# Nanobody substitutions at a helical site on a DUF86 protein

A surface built from helices poses a particular chemical problem. Its backbone hydrogen bonds are largely satisfied internally, so a binder must mostly recognize side chains, covering the nonpolar ones without leaving buried polar groups unpaired. The target here, a DUF86 domain-containing protein from Alteromonadales, presents such a surface, with aliphatic, aromatic, amide and acidic groups close together.

Target sequence: MSYADTKYVVLYQKNWTEALRTAKRLSSSLQRLASDFPISSASLVSADDDLQDKIDAFRVRFADLQDCIGHKLFRNLLKLEEETPISMVDVLNMMEKRSVLSSPQQWKLLREVRNAFSHDYPESEHERSEALNLAWQHADQLLVILVNLQHYVHSIGIELEGDINALIKA

Starting nanobody (VHH) sequence: EVQLVESGGGLVQPGRSLTLSCAASGSTDGLYVSGWYRQAPGKQRELVAAIGIRTPYYADSVKGRFTISRDNAKNSIYLQMNSLRPEDTALYYCARGADSYDNMQYWGQGTQVTVSS

Predicted starting complex, target first:
């Protein structure tokens, strides 16, 4: 491994530790909300402060993990491998080639899901419940992407602190 | 190559319970999503219940009555169906996919559930 690779390897390892911490928080939100989903518009209208706080945490943790994966893990993996992607489409194609993503469309869908529940004022509670349920249906994909990242990074000889498989088994 | 085999279907009276099983053979590495679908005559196949890494999903029509579960040691998933209704009559399919409930890659042949008095 080159001298420059050693610096980026250490950075990636730090990003990984951050991503695992973020994934644990998202996983906690998913566990705490499991009995509430799929959530109806009636349930949203009648939600007490506790349920609303759990929903807000879910939204934030979904977005935080996706941002960590896309802005830190994808980007810095490519840097440590000395790749020079010229566009986001190129980044996603490189993740597919590494079997980190099943397709570029997988990531684009996750971005659309995130954007759908980021609206502060949806037109109706029905639209809000649909966006939340869509995020609920796809939240596990973020965890799967971490599993695939760990597998790939181990295959190129980089050690990581912490094990996503241990997290998802708990 | 993954093969999925369902079992546990049958004829039952309304209000009774039934447990469906789906055993997988072959390697299921990389298949993080499993589910049960059903298709009644003349209707489209619909997702009944699914389980991923953390998020179980249930159709509104079965929520509170059906429970999906997984036994990784036996490489199997189950559907516990309580308080069965005539409307639950259908051919039930097990499915597995990599990461999405709406893009399953492997399907079983189906097991018939018939609920009638």
């Amino acid at each position: 491994m080159s001298y420059a690779d050693t610096k980026y390897v250490v950075l990636y390892q730090k990003n990984w530790t951050e991503a695992l911490r973020t994934a644990k928080r998202l996983s906690s939100s998913l566990q705490r909300l499991a009995s509430d989903f799929p959530i109806s518009s009636a349930s949203l209208v009648s939600a007490d402060d506790d349920l609303q706080d759990k929903i807000d945490a879910f939204r934030v943790r979904f977005a935080d993990l996706q941002d960590c994966i896309g802005h830190k893990l994808f980007r810095n993996l490519l840097k440590l491998e000395e790749e020079t992607p010229i566009s986001m489409v190129d980044v996603l194609n490189m993740m597919e080639k590494r079997s980190v993503l099943s397709s570029p469309q997988q990531w684009k869908l996750l971005r659309e899901v995130r954007n759908a529940f980021s609206h502060d004022y949806p037109e109706s509670e029905h639209e809000r419940s649909e966006a939340l349920n869509l995020a609920w249906q796809h939240a596990d994909q973020l965890l799967v992407i971490l599993v695939n990242l760990q597998h790939y990074v181990h295959s190129i000889g980089i050690e990581l602190e912490g094990d996503i498989n241990a997290l998802i088994k708990a | 190559e993954v093969q999925l085999v369902e079992s546990g279907g049958g004829l039952v009276q309304p209000g009774r319970s039934l447990t469906l099983s789906c055993a997988a053979s072959g390697s299921t590495d990389g298949l993080y999503v499993s589910g049960w679908y059903r298709q009644a005559p003349g209707k489209q196949r619909e997702l009944v219940a699914a389980i991923g890494i953390r998020t179980p999903y249930y159709a509104d029509s079965v929520k509170g009555r059906f429970t999906i579960s997984r036994d990784n040691a036996k490489n199997s998933i189950y559907l516990q169906m309580n308080s069965l209704r005539p409307e639950d009559t259908a051919l039930y399919y097990c499915a597995r996919g990599a990461d999405s409930y709406d893009n399953m890659q492997y399907w079983g042949q189906g097991t018939q559930v018939t609920v009638s008095s």

All structures and outcomes below are computational predictions that have not been checked by experiment. Each variant is compared with the parent sequence, meaning the best design up to that point. Residues are numbered sequentially along each chain rather than by an antibody scheme, and CDR1, CDR2 and CDR3 denote the nanobody's complementarity-determining regions.

## Threonine 55 to arginine

This substitution replaces a small hydroxyl-bearing residue in CDR2 with a long, positively charged one. The starting nanobody cannot be placed reliably on the target, so its Thr55 has no assignable partners. The variant ranks worse. Its placement is also uncertain, leaving no contacts to explain the result.

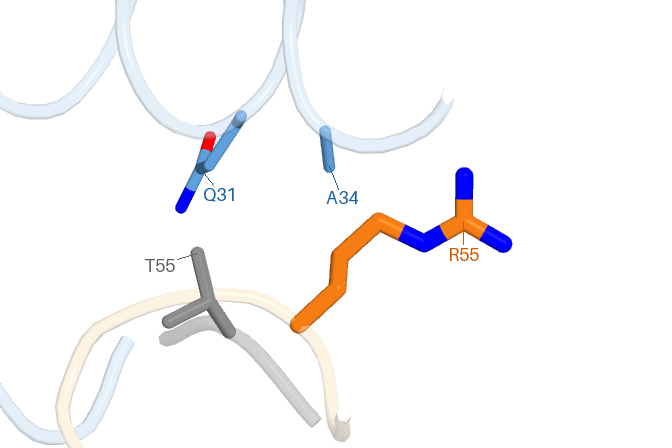
Threonine 55 to arginine, with the old binder overlaid on the new pose, showing the old side chain in gray, the new one in orange, and target Gln31 and Ala34 in blue. Each close-up shows one of several predicted models, with close polar atoms joined by dashes; the discussion ignores those that don't recur across predictions.

## Tyrosine 32 to asparagine

In CDR1, binder Tyr32, whose contacts are likewise undefined, exchanges its phenol ring for a short amide. The result is a predicted loss. Asparagine offers less surface for burial, but without a dependable binding geometry that explanation is conjecture.

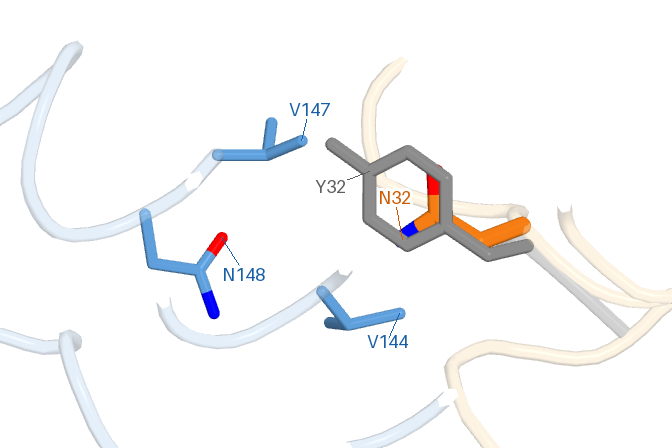
Tyrosine 32 to asparagine, shown with target Val144, Val147 and Asn148.

## Arginine 54 to serine

Binder Arg54, a CDR2 residue with no established partner, gives way to a small, neutral side chain. This variant scores below the parent sequence. Removing the charge and bulk does not by itself produce a well-defined complex.

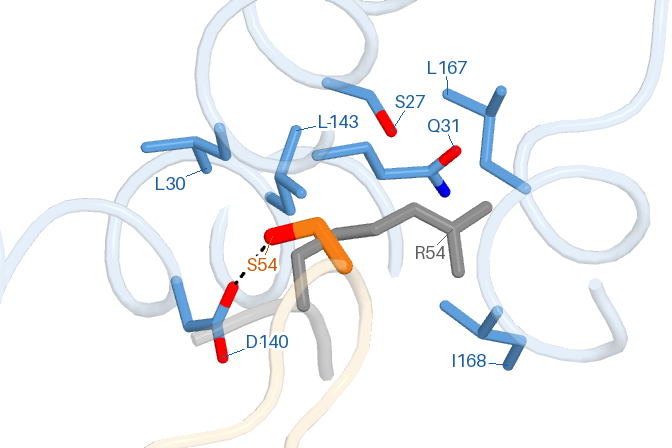
Arginine 54 to serine, with target residues including Leu30, Gln31, Asp140 and Leu143.

## Isoleucine 53 to leucine

This CDR2 substitution preserves size and hydrophobicity while moving the side-chain branch one carbon outward. What binder Ile53 touches is unknown at this stage. Predicted affinity decreases, and because the nanobody's orientation stays unresolved, no structural cause can be given.

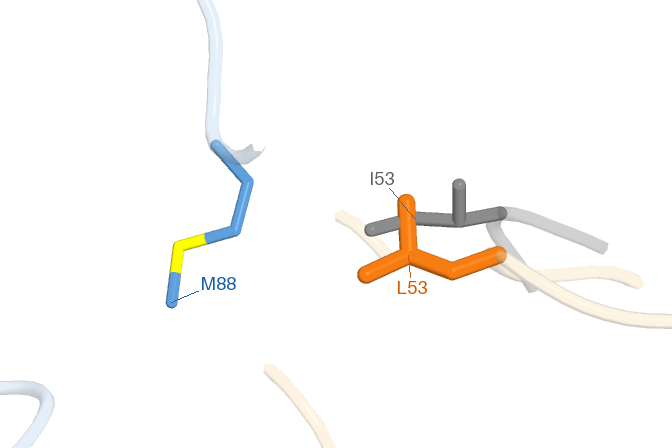
Isoleucine 53 to leucine, with the old binder overlaid on the new pose and target Met88 drawn.

## Arginine 54 to methionine and threonine 55 to histidine

Adjacent CDR2 residues, neither with defined contacts, acquire a flexible thioether and an imidazole ring, respectively. The pair ranks worse than the parent sequence. No credible binding mode emerges, and the effects of the two substitutions cannot be separated.

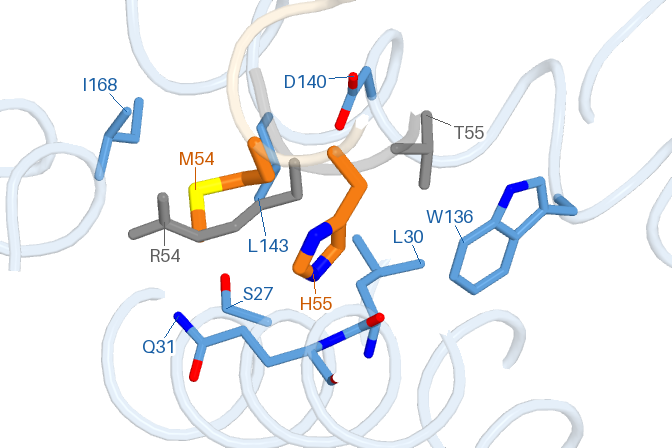
Arginine 54 to methionine and threonine 55 to histidine, with target residues including Leu30, Trp136, Asp140 and Leu143.

## Serine 100 to phenylalanine

A large aromatic side chain replaces binder Ser100 in CDR3, where no interaction can yet be assigned. A predicted loss follows. The added nonpolar surface does not settle the nanobody into a trustworthy position.

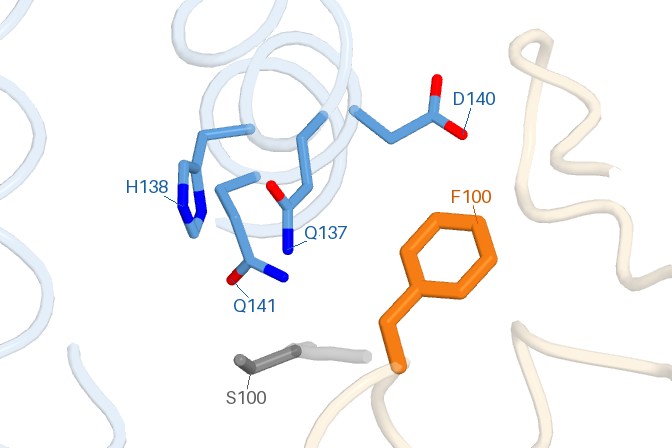
Serine 100 to phenylalanine, shown with target Gln137, His138, Asp140 and Gln141.

## Tyrosine 32 to valine and aspartate 102 to threonine

This variant removes a ring from CDR1 and a negative charge from CDR3, both without known partners, and installs β-branched residues. It scores below the parent sequence. The complex remains poorly defined, and either substitution could be responsible.

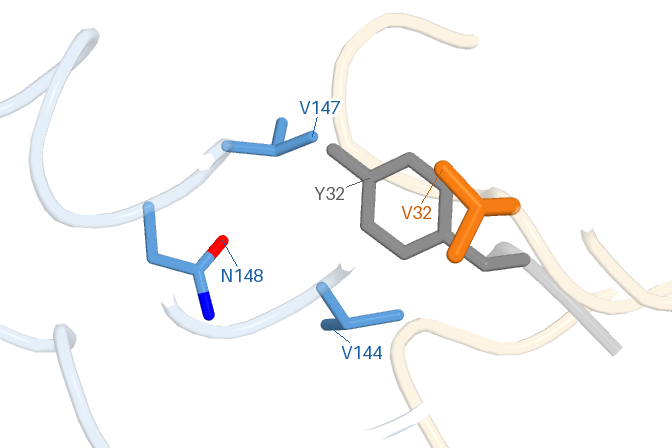
Tyrosine 32 to valine, shown with target Val144, Val147 and Asn148.

## Tyrosine 32 to phenylalanine

Here binder Tyr32, still without assignable contacts, keeps its ring and loses only the hydroxyl. Predicted affinity decreases, and the placement is again unreliable. Every variant that replaces this tyrosine ranks worse, which suggests a preference for the intact phenol without revealing why.

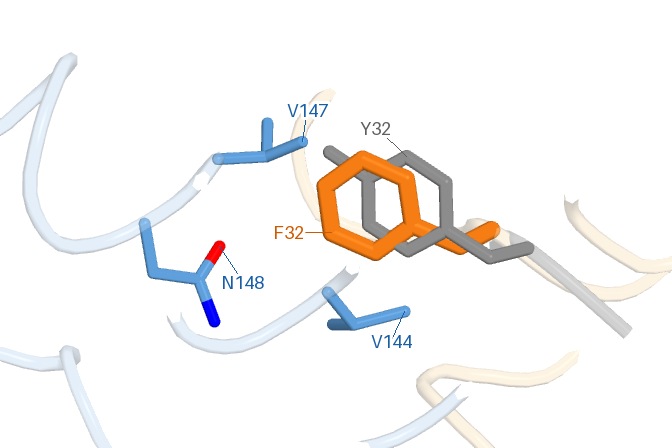
Tyrosine 32 to phenylalanine, shown with target Val144, Val147 and Asn148.

## Arginine 54 to phenylalanine and tyrosine 57 to asparagine

CDR2 receives an aromatic ring at position 54 and trades one for an amide at position 57. The parent sequence is still the starting nanobody, so neither old residue has defined contacts. The variant ranks better, and both substitutions are carried forward.

The nanobody now adopts an interpretable pose. Binder Phe54 lies against target Ser27, Leu30, Gln31 and Leu143, and its backbone hydrogen-bonds to target Asp140. Binder Asn57 rests against target Gln137. A rigid, neutral ring plausibly suits this leucine-lined patch better than charged arginine or small serine. Methionine is also nonpolar, but it is more flexible and was tried only alongside histidine at position 55. Because Phe54 and Asn57 arrive together, the predicted gain belongs to the pair.

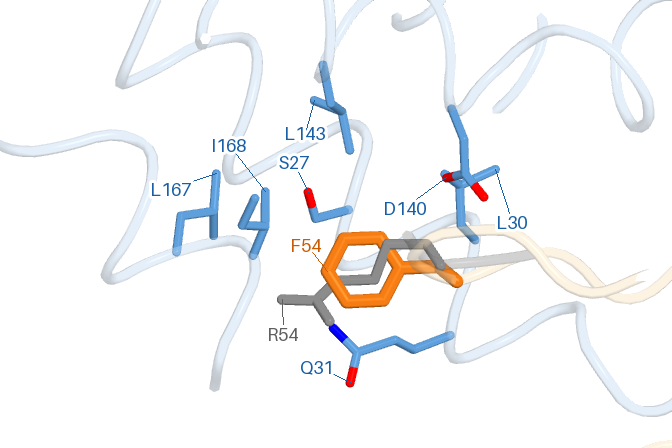
Arginine 54 to phenylalanine, with target residues including Ser27, Leu30, Gln31, Asp140 and Leu143.

## Isoleucine 53 to glutamine

In the new parent sequence, binder Ile53 sits against target Asp140, Leu143 and Ile168, with a backbone hydrogen bond to Asp140. Replacing it with polar glutamine gives a predicted loss.

Gln53 keeps the backbone bond and the Ile168 contact, and it hydrogen-bonds to the backbone of target Lys169, but it no longer fits against Asp140 or Leu143. Nearby, binder Tyr32 reaches target Lys169 and Ala170, while close contact with target Asp140 shifts from binder Thr55 to Phe54. These additions apparently fail to repay the lost nonpolar fit. Leucine also ranked worse, although in the poorly placed starting design, so isoleucine's shape may matter too.

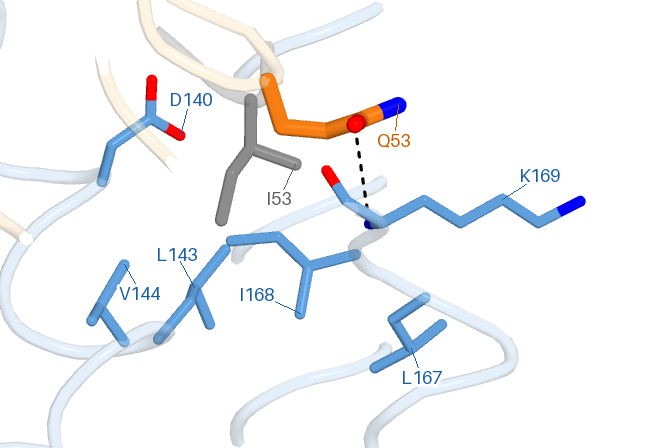
Isoleucine 53 to glutamine, with target residues including Asp140, Leu143, Ile168 and Lys169.

## Aspartate 102 to phenylalanine

Binder Asp102 in CDR3 makes no persistent contact with the target. With phenylalanine in its place, predicted affinity increases, and the variant becomes the parent sequence.

Phe102 meets target His138. The likely benefit is that a broad ring can cover an imidazole that the short, strongly hydrated carboxylate left unengaged. The earlier threonine at this position offered no ring, though its different background and accompanying substitution limit the comparison.

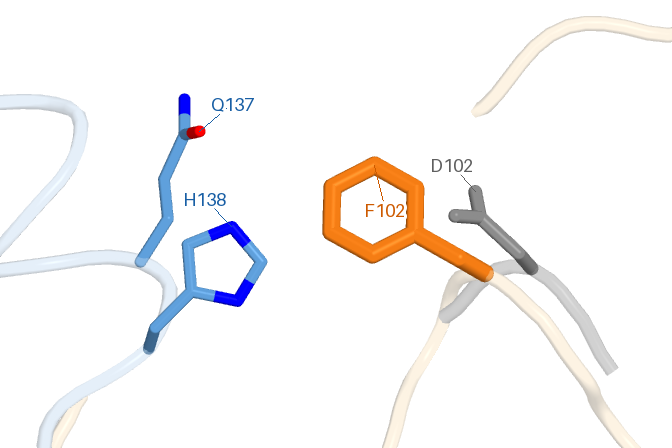
Aspartate 102 to phenylalanine, shown with target Gln137 and His138.

## Aspartate 99 to arginine and tyrosine 101 to asparagine

These substitutions reverse a charge and remove a ring in CDR3. Binder Asp99 hydrogen-bonds to target Gln106 and contacts Val144, while binder Tyr101 leans on target Gln137. The variant ranks about level with the parent sequence and is not adopted.

Arg99 only grazes target Ser102 and Gln141, and Asn101 makes marginal contact with target Gln137 and His138. Binder Tyr32 also loses touch with target Ile168. However, binder Ser100 now bonds through its backbone to Gln137, and both touches and hydrogen-bonds to His138. The new polar interactions may offset those surrendered, suggesting that CDR3 has more than one workable arrangement.

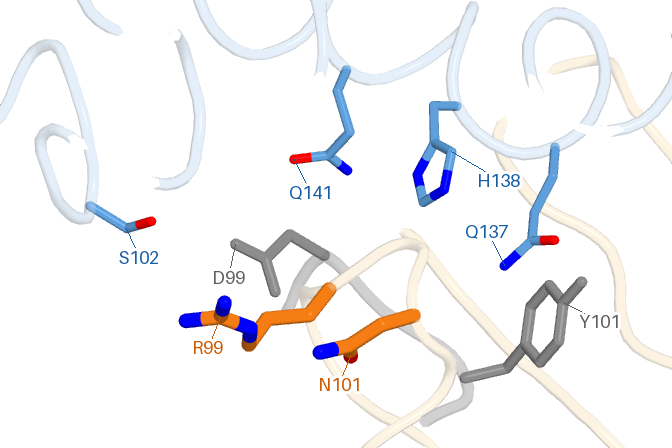
Aspartate 99 to arginine and tyrosine 101 to asparagine, with the old binder overlaid on the new pose and target Ser102, Gln137, His138 and Gln141 drawn.

## Threonine 55 to isoleucine

Binder Thr55 nestles among target Leu30, Trp136 and Asp140, hydrogen-bonding to Asp140 through both backbone and side chain. Isoleucine retains the β-branch but puts an ethyl group in place of the hydroxyl. The predicted loss is large.

The nanobody can no longer be positioned with confidence. The substitution probably deprives the target carboxylate of a partner while crowding it with nonpolar bulk. The earlier losses with arginine and with the histidine-containing pair are consistent with a need for a compact hydrogen-bond donor here.

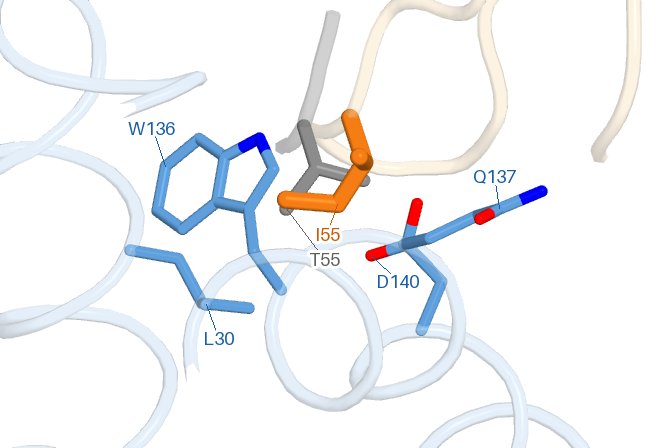
Threonine 55 to isoleucine, shown with target Leu30, Trp136, Gln137 and Asp140.

## Proline 56 to alanine

In CDR2, binder Pro56 touches target Ala34, and its backbone hydrogen-bonds to target Trp136. The alanine variant scores above the parent sequence and replaces it.

Ala56 preserves the bond to Trp136 and gives up the Ala34 contact, so no added interaction accounts for the gain. Removing the proline ring may relax the loop or ease crowding near Ala34.

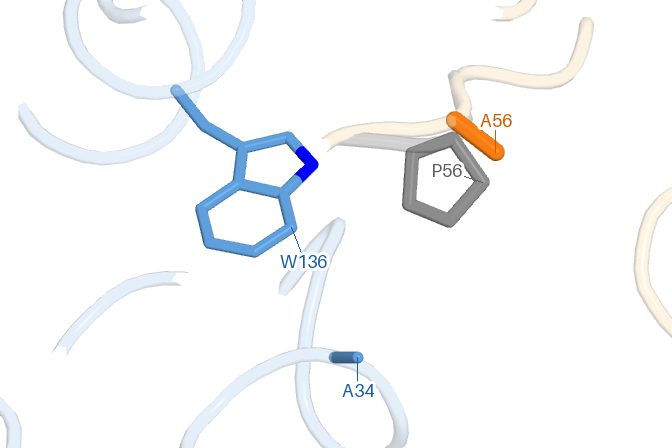
Proline 56 to alanine, shown with target Ala34 and Trp136.

## Alanine 56 to threonine

Binder Ala56 engages the target only through its backbone bond to Trp136. Threonine, which adds a hydroxyl and a methyl group, leaves predicted affinity essentially unchanged, and alanine is retained.

Thr56 makes the same bond and finds no further partner, while binder Tyr32 loses contact with target Val147. A modest side chain seems to be tolerated because this position acts mainly through its backbone.

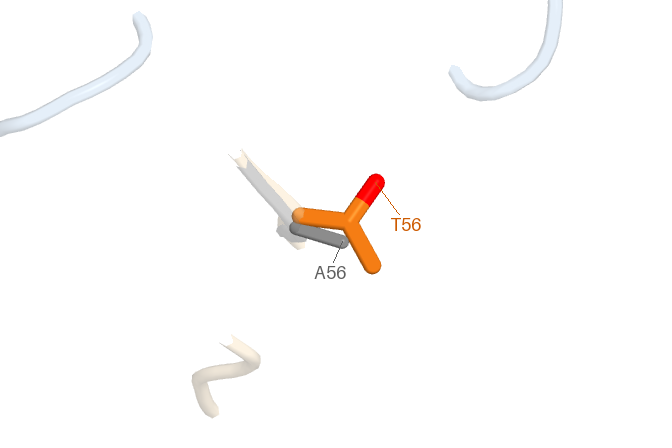
Alanine 56 to threonine, with no target residue near enough to be drawn.

## Tyrosine 58 to alanine

Binder Tyr58, at the end of CDR2, only brushes Pro38 in a target loop. Truncating it to alanine brings neither a clear predicted gain nor a loss, so the parent sequence keeps tyrosine. Ala58 has no lasting target contact, and the ring it replaces appears to contribute little to this interface.

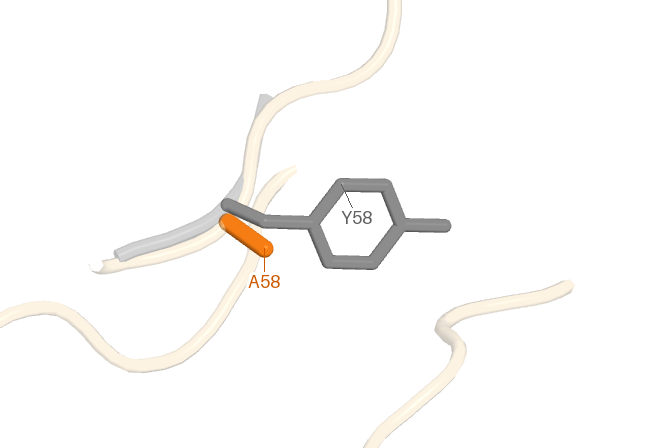
Tyrosine 58 to alanine, with no target residue within drawing range.

## Alanine 56 to tryptophan

This substitution places a bulky indole at binder Ala56, whose sole interaction is the backbone bond to target Trp136. The variant ranks worse and is set aside.

Trp56 keeps that bond and restores contact with target Ala34. Proline and tryptophan both touch Ala34 and both score below alanine, whereas threonine stays clear and scores similarly. Pressing against this part of the target may therefore disturb the seating of CDR2.

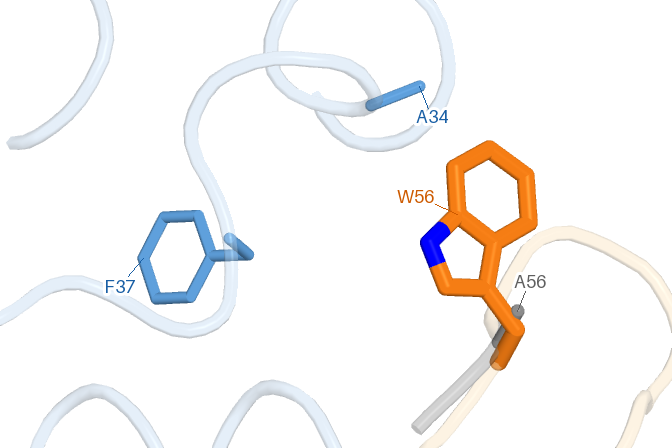
Alanine 56 to tryptophan, shown with target Ala34 and Phe37.

## The resulting design

The best design combines arginine 54 to phenylalanine, proline 56 to alanine, tyrosine 57 to asparagine and aspartate 102 to phenylalanine. It ranks far better than the starting nanobody, although confidence in its modelled interface is only moderate.

Final sequence: EVQLVESGGGLVQPGRSLTLSCAASGSTDGLYVSGWYRQAPGKQRELVAAIGIFTANYADSVKGRFTISRDNAKNSIYLQMNSLRPEDTALYYCARGADSYFNMQYWGQGTQVTVSS

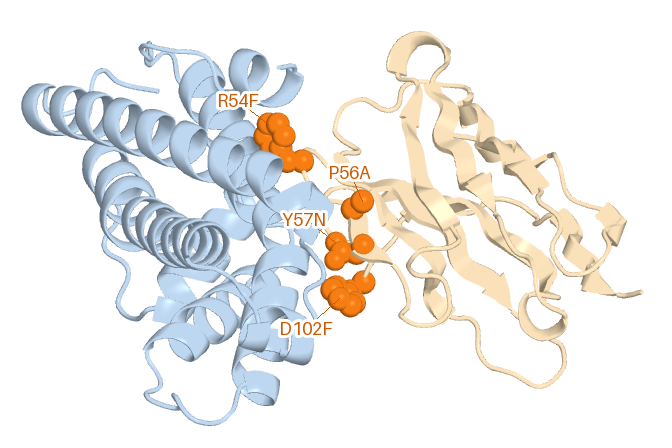
The whole final complex, with the target in pale blue, the binder in pale orange and side chains that differ from the start as orange spheres.

## What the predictions favor at this site

The predictions favor a CDR2 that satisfies target Asp140 while covering the nonpolar surface around it. The backbones of binder residues 53 to 55 bond to this carboxylate, as does the Thr55 hydroxyl. The preferred side chains are isoleucine at position 53, against target Leu143 and Ile168, and compact, hydrogen-bonding threonine at 55. An aromatic ring at 54, against target Leu30, Leu143 and Ile168, is favored in combination with asparagine at 57. Position 56 is best kept small, with its backbone bonded to target Trp136.

Around this core, binder Tyr32 covers target Val144, Val147 and Ile168, and a ring at binder position 102 is favored beside target His138. Binder position 58 appears permissive, as do 99 and 101 when changed together. The predictions argue against a polar amide at 53, proline or a bulky ring at 56 and, more tentatively, any of the tested replacements for Tyr32. They argue most strongly against exchanging the Thr55 hydroxyl for nonpolar bulk.